# Fitting a nanobody to a DUF2442 protein

The target is a bacterial DUF2442 domain-containing protein: MWDMNDVCKIECRGAYSYWIQFDDGHCGEVDFSSYLGKGPVFEPLKELGFFKQAIIDGGTIAWPNGADIAPETLYEELEEPVSRVAEEPPEYNAGSGK

The starting binder is a nanobody, numbered sequentially rather than by an antibody scheme: QVQLVESGGGSVQAGGSLRLSCAASGNISDIRIMGWFRQGPGKEREGVASIRRRSGSTYYTDSVKGRFTISQDNAKNTIYLQMNSLKPEDTAMYFCAGLALYFDSDGRSQEEEYWGRGTQVTVSS

Here is the predicted structure of the unmutated complex.
Amino acid sequence: MWDMNDVCKIECRGAYSYWIQFDDGHCGEVDFSSYLGKGPVFEPLKELGFFKQAIIDGGTIAWPNGADIAPETLYEELEEPVSRVAEEPPEYNAGSGK
Amino acid sequence: QVQLVESGGGSVQAGGSLRLSCAASGNISDIRIMGWFRQGPGKEREGVASIRRRSGSTYYTDSVKGRFTISQDNAKNTIYLQMNSLKPEDTAMYFCAGLALYFDSDGRSQEEEYWGRGTQVTVSS
């Protein structure tokens, strides 16, 4: 309907972080630690072994228990600058994430 | 309750211009993307343009790039579609739409579409 962008690549960067790339090339690291308090579906993500099991499903990042985040929400997060260290360019990670 | 009200439609000759407006009212705080869709006679509804309310980023379908401009006035909760260099193939019912993004009580991401009633645009040759 909205012709919105889909997630096409993800790479776990450790401690509740994934690098995420959308099909238009928009990309960056997302810190999922803030999601741990949003509701019971996100509680299993506190265990890093489970956190690392995310896949791409339905055009977005999803975990085996059905936790996911709407692609437009993720896109919006990547458009706003993180108040901490600047994002790395995708080309440094492209060979390792494929 | 969200309500989207379009205005600005009408008839114009090819090469002319029209400006559509869509005012949003009600509980609109979760609406993050707004846009315009159109449905021509015997055709499926298609996206025309959209704008992300927070960043101002815009999208356009190829057939309108360079001719149409979407914009917003967040103080009035209104989006606009400036349509220039109109062609007969732009004739359609134009719908305003909004996409709400929120988290439900289980913590799951949800989206909800809201639609206006539409405004007719007719371009004669």

The site has three parts. Target W2, near the N-terminus, lies against binder I33, F37, A97, L99 and E113. An acidic stretch bearing target E72, E76 and E79 faces mainly the CDR1 and CDR2 loops. CDR3 also covers a largely nonpolar patch formed by target Y35 to F42 and D68 to A70.

Structures and outcomes are computed, not measured, with each effect reflecting how two modelled interfaces compare. Every mutant is built from and judged against the baseline, the best design so far.

## The acidic stretch and the nonpolar patch

Q: What does R32G do in CDR1?

A: Predicted affinity decreases. Glycine cannot make the arginine's salt bridge to target E76, which may explain the loss. The mutant cannot be placed reliably, so its contacts are unknown.

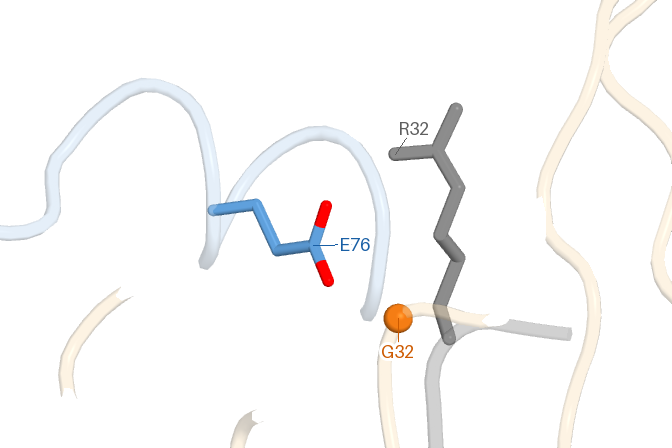
R32G near target E76, with the old side chain gray, the new orange and target residues blue. The close-ups each come from a single predicted structure, whose polar contacts are dashed; the description keeps to bonds found in a majority of the models.

Q: How about S55P in CDR2 with G107K in CDR3?

A: Computed binding goes down, and the pose is uncertain. Proline lacks the hydroxyl with which binder S55 bonds to target E79, while lysine may crowd a spot where glycine skims target K38, G39, V41 and F42.

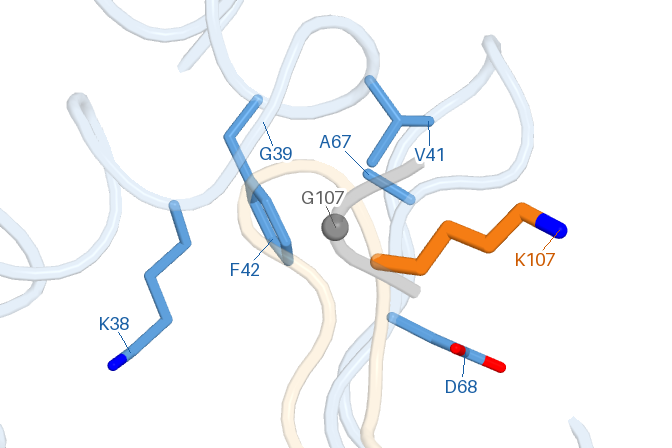
G107K, laid onto the earlier pose, near target K38, G39, V41 and F42.

Q: What follows from A97G, F103Y and G107R, all in CDR3?

A: A predicted loss, with no dependable structure. In the baseline, A97 rests against target W2, and F103 against target Y35 and K38. The missing methyl, added hydroxyl or bulky arginine could each be responsible.

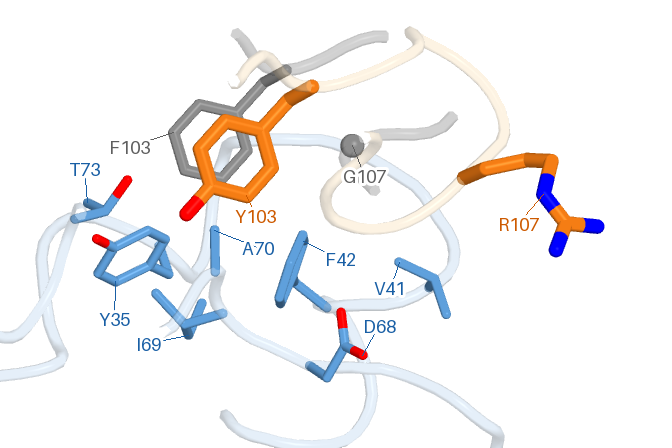
F103Y and G107R near target Y35, V41, F42 and I69.

Q: Suppose three side chains shrink, through S57G, L99V and F103V?

A: This is predicted to impair binding. Binder S57's hydrogen bond to target E79 is at stake, and the valines may fall short of target W2 and Y35, though the model is too uncertain to tell.

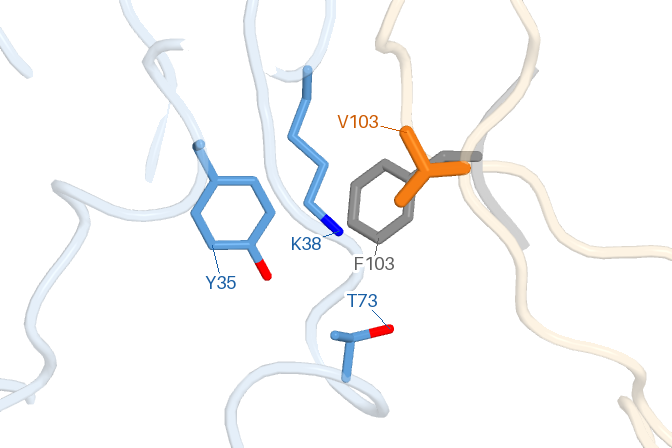
F103V near target Y35, K38 and T73.

## Around target W2 and E72

Q: Does I33M in CDR1 make a difference?

A: Predicted affinity is about unchanged, so the baseline stays. Methionine, also nonpolar, meets target W2 and E72 as isoleucine does. Elsewhere, binder S109 loses its hydrogen bond to the target D68 backbone.

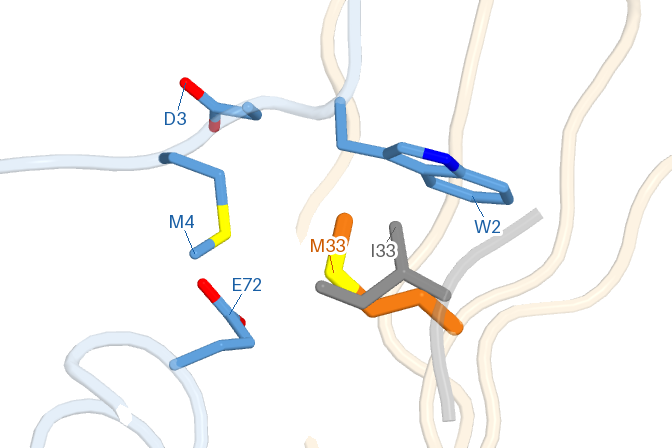
I33M near target W2, D3, M4 and E72.

Q: What happens with R52G and S55N in CDR2, plus G107A?

A: The predicted loss is large, and no reliable pose emerges. Binder R52 normally pairs with target E72 and leans on Y75. Removing that side chain is a plausible cause, but its effect is not isolated.

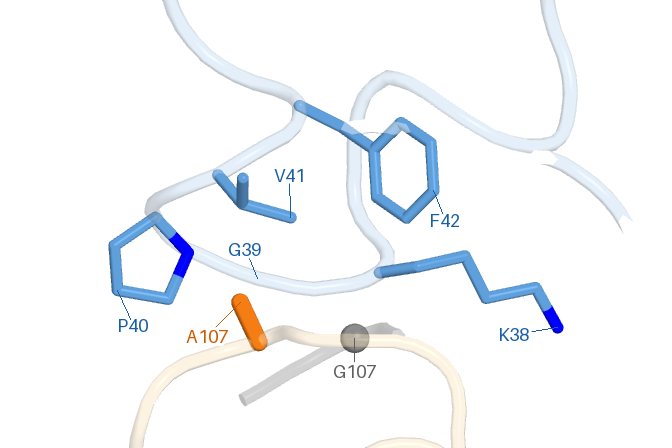
G107A beside target K38 through F42.

Q: And L101R alone, in CDR3?

A: Computed binding drops. Leucine lies against target E72, so a positive charge might seem welcome, yet the mutant has no convincing placement. Arginine may simply fit this space poorly.

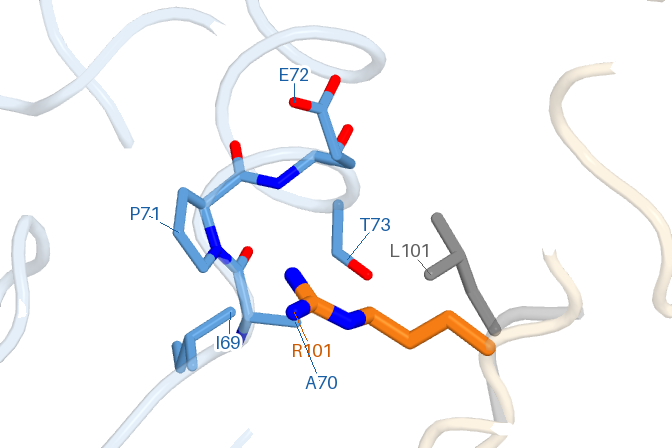
L101R, laid onto the earlier pose, beside target I69 through T73.

Q: How do L99M, L101S and S105Y fare in the same loop?

A: Predicted affinity falls, with the new geometry unresolved. The original leucines contact target W2 and E72, and binder S105 grazes target P40. Disturbed packing or added bulk could account for the result.

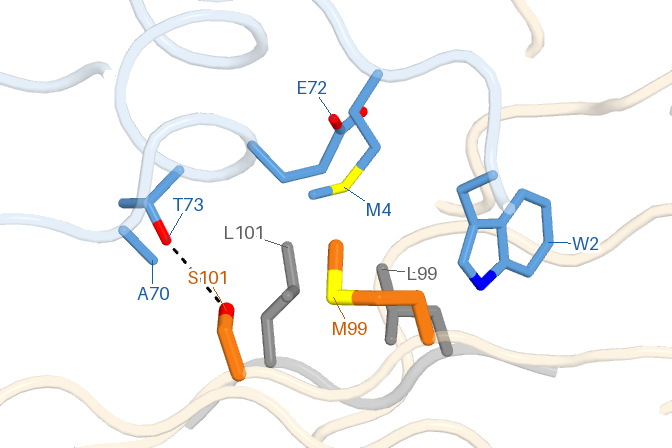
L99M and L101S near target W2, M4, E72 and T73.

Q: What about A97F, G98A and R108K, also in CDR3?

A: They are predicted to impair binding, and their contacts cannot be read confidently. The first two add volume beside target W2. Lysine may not reproduce arginine's contact with target V41 and hydrogen bond to the G66 backbone.

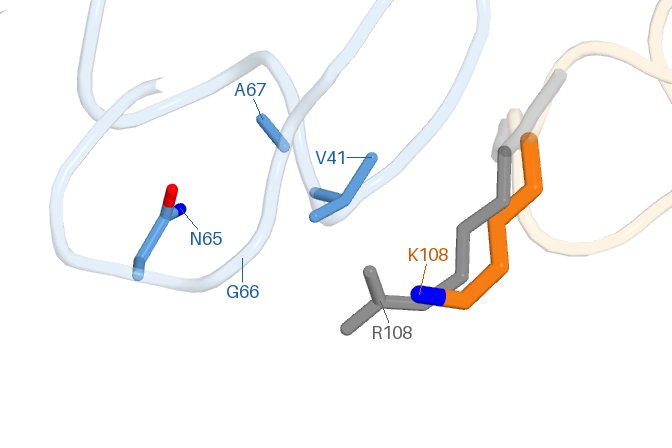
R108K near target V41, N65, G66 and A67.

Q: What does G98L do by itself?

A: It brings a predicted loss and a doubtful pose. Glycine only brushes target W2, so little direct contact is sacrificed. Leucine may be too large here, or may alter the loop's shape.

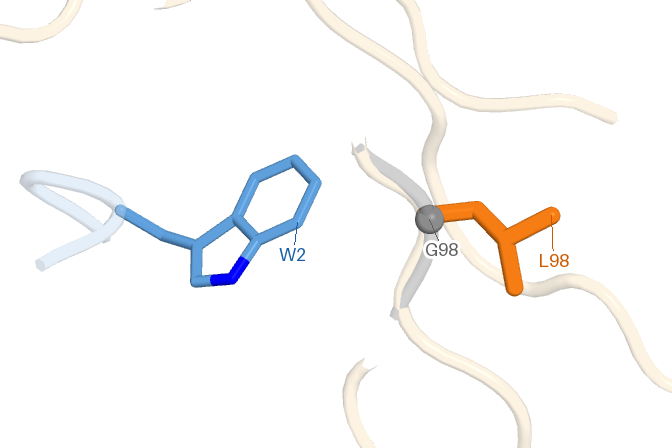
G98L, laid onto the earlier pose, beside target W2.

## Target E72 and the D68 to A70 loop

Q: What if R32L and I33M accompany S109N in CDR3?

A: Computed binding stays about level, and the starting design remains the baseline. Asparagine keeps serine's hydrogen bonds to the target D68 and A70 backbone and adds one to the D68 side chain. Binder L32 lies against target E72 and E76, but the salt bridges from binder 32, 52 and 54 disappear. Gains and losses may cancel.

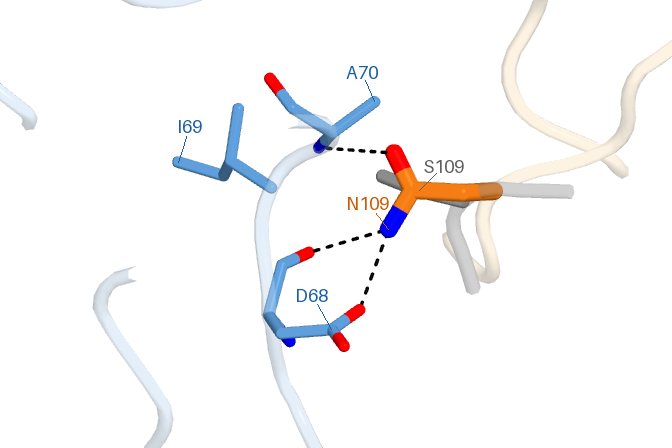
S109N beside target D68, I69 and A70.

Q: What comes of reversing a CDR3 charge with E111K?

A: Predicted affinity increases, and this mutant becomes the baseline. Glutamate has no steady partner, whereas lysine forms a salt bridge with target E72, which binder R52 relinquishes. Binder L99 also reaches E72, although S109 loses some contact. A positive charge probably suits this acidic neighbourhood better than a negative one.

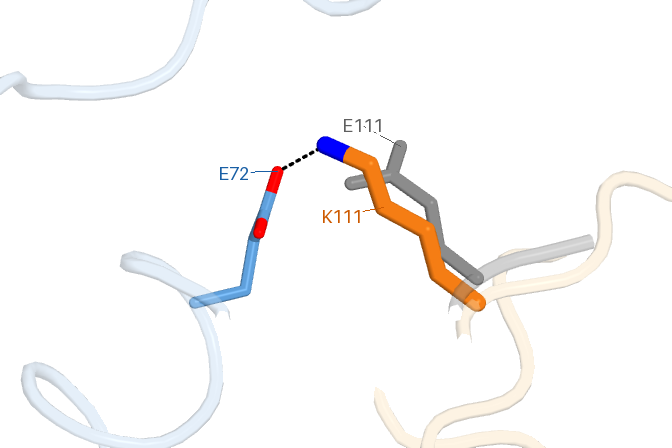
E111K beside target E72.

Q: With K111 in place, how do D106Y and S109N fare?

A: They give a predicted gain, and both are kept. Where aspartate now makes only glancing contact, tyrosine settles against target P40 and V41, with a backbone hydrogen bond to V41. N109 again bonds to target D68 and A70. A ring on a nonpolar surface and an amide beside a polar backbone are both sensible matches, so either could contribute.

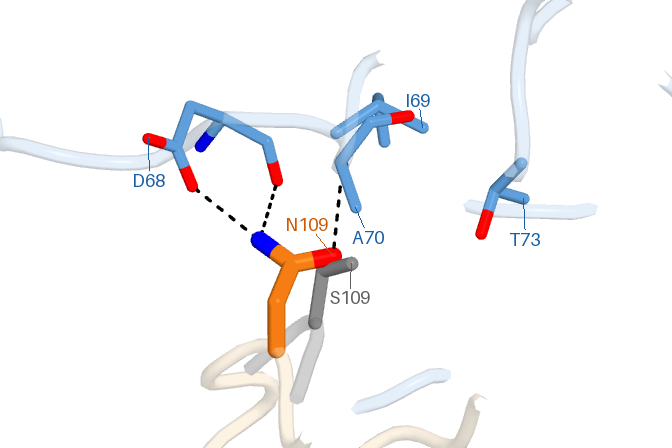
S109N near target D68, I69, A70 and T73.

Q: What is the effect of I33M, G98V and F103L together?

A: Computed binding goes up, and all three join the baseline. Methionine touches target M4 as well as W2, while V98, like glycine, hardly meets W2. L103 keeps target Y35 and trades F42 and I69 for K38. These contacts single out no cause, but position 98 evidently need not be glycine.

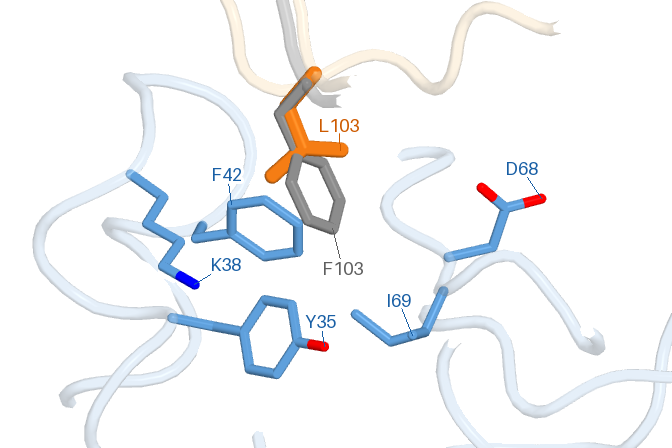
F103L near target Y35, K38, F42 and I69.

## The helix around target E76

Q: What happens when two arginines are exchanged, R32L in CDR1 and R54W in CDR2?

A: Predicted affinity decreases sharply. Both salt bridges to target E76 give way to packing, leucine against target T73 and tryptophan against E76. Binder R52 picks up a bridge to E76, apparently without making up the difference.

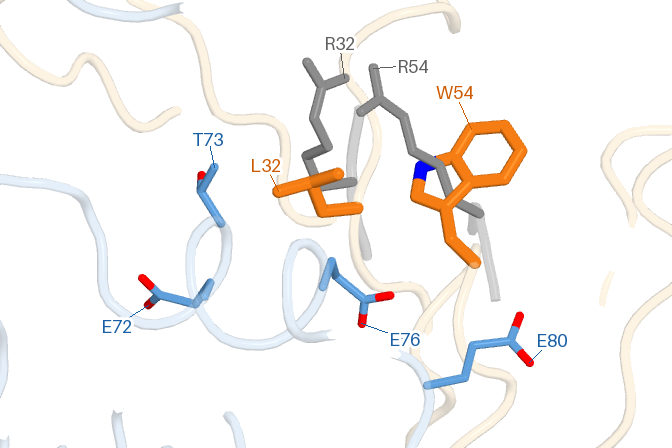
R32L and R54W near target E72, T73, E76 and E80.

Q: And R32L and R54W with L101V?

A: This combination is predicted to improve binding and becomes the baseline. Valine only skims target E72, where leucine made firm contact, and binder L32 and M33 now reach that residue. Binder R53 and W54 make backbone hydrogen bonds to target E76, while the bonds to target E79 vanish. Only L101V separates this mutant from the previous one, so it makes the difference in this setting, perhaps by giving neighbouring loops room to settle.

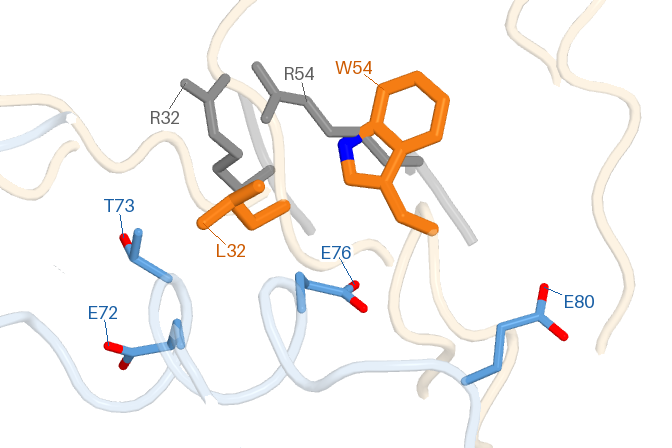
R32L and R54W alongside target E72, T73, E76 and E80.

Q: What if W54R, V101L and L103F restore three starting residues?

A: Computed binding goes down steeply. Arginine touches target E76 without a salt bridge or tryptophan's backbone hydrogen bond. L101 regains target E72 as binder M33 loses it, and F103 adds target I69. Binder R52 and S55 lose hydrogen bonds to target N5 and E76, suggesting that the wider arrangement suffers.

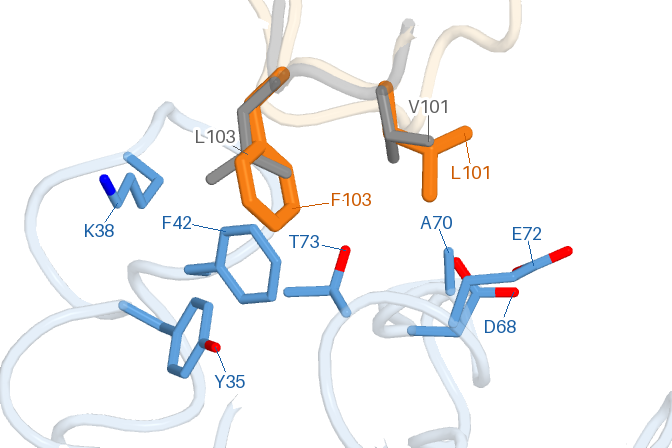
L103F and V101L, with the old binder laid onto the new pose, near target Y35, F42, E72 and T73.

Q: How do R52Y and S55D fare in CDR2?

A: They bring a large predicted loss. Tyrosine lies against target E76, giving up arginine's hydrogen bond to N5 and contact with Y75. Aspartate puts a negative charge beside E76, where serine made hydrogen bonds. Repulsion is a likely contributor, though neither replacement is tested alone.

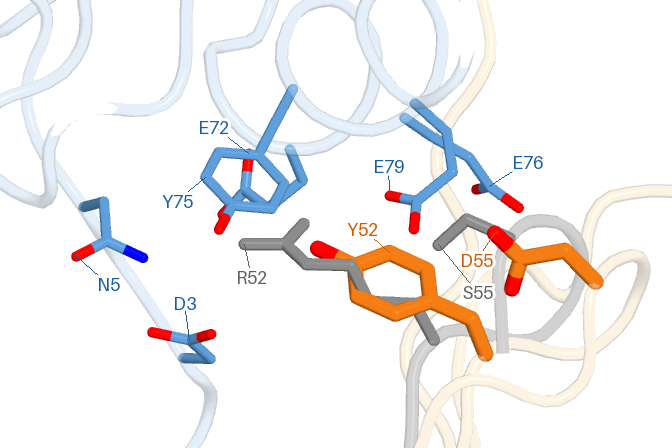
R52Y and S55D near target N5, E72, Y75 and E76.

## The whole interface

The best design carries R32L, I33M, R54W, G98V, L101V, F103L, D106Y, S109N and E111K, for a large predicted gain over the start: QVQLVESGGGSVQAGGSLRLSCAASGNISDILMMGWFRQGPGKEREGVASIRRWSGSTYYTDSVKGRFTISQDNAKNTIYLQMNSLKPEDTAMYFCAVLAVYLDSYGRNQKEEYWGRGTQVTVSS

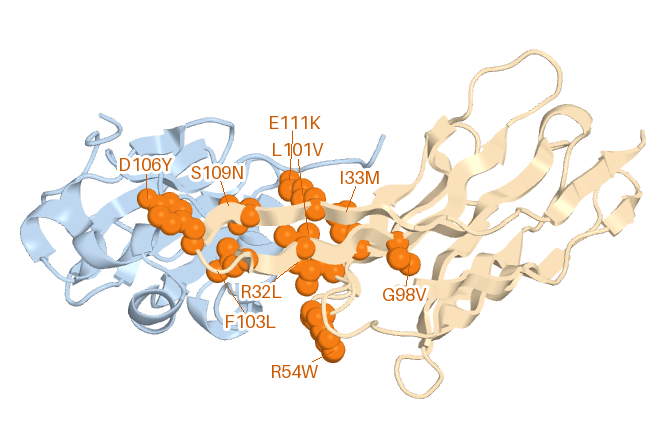
The final complex, with the target pale blue, the binder pale orange and changed side chains as orange spheres.

Around target W2, the predictions favor a mostly nonpolar cradle of binder M33, F37, A97 and L99, with a hydrogen bond from E113. On the target's Y35 to F42 patch, they favor leucine at binder 103 and tyrosine at 106, accompanied by an amide at 109 that bonds to target D68 and A70. Several of these preferences rest on replacements made together.

Along the acidic helix, the predictions favor lysine at binder 111 for target E72, arginine at 52 for target N5 and Y75, and serine at 55 for target E76. Hydrophobic L32 and W54 are favored as a pair only with the smaller V101.

The predictions argue against glycine at binder 32, leucine at 98 and arginine at 101. Combined replacements also suggest keeping G107 and R52, and avoiding a negative charge beside target E76.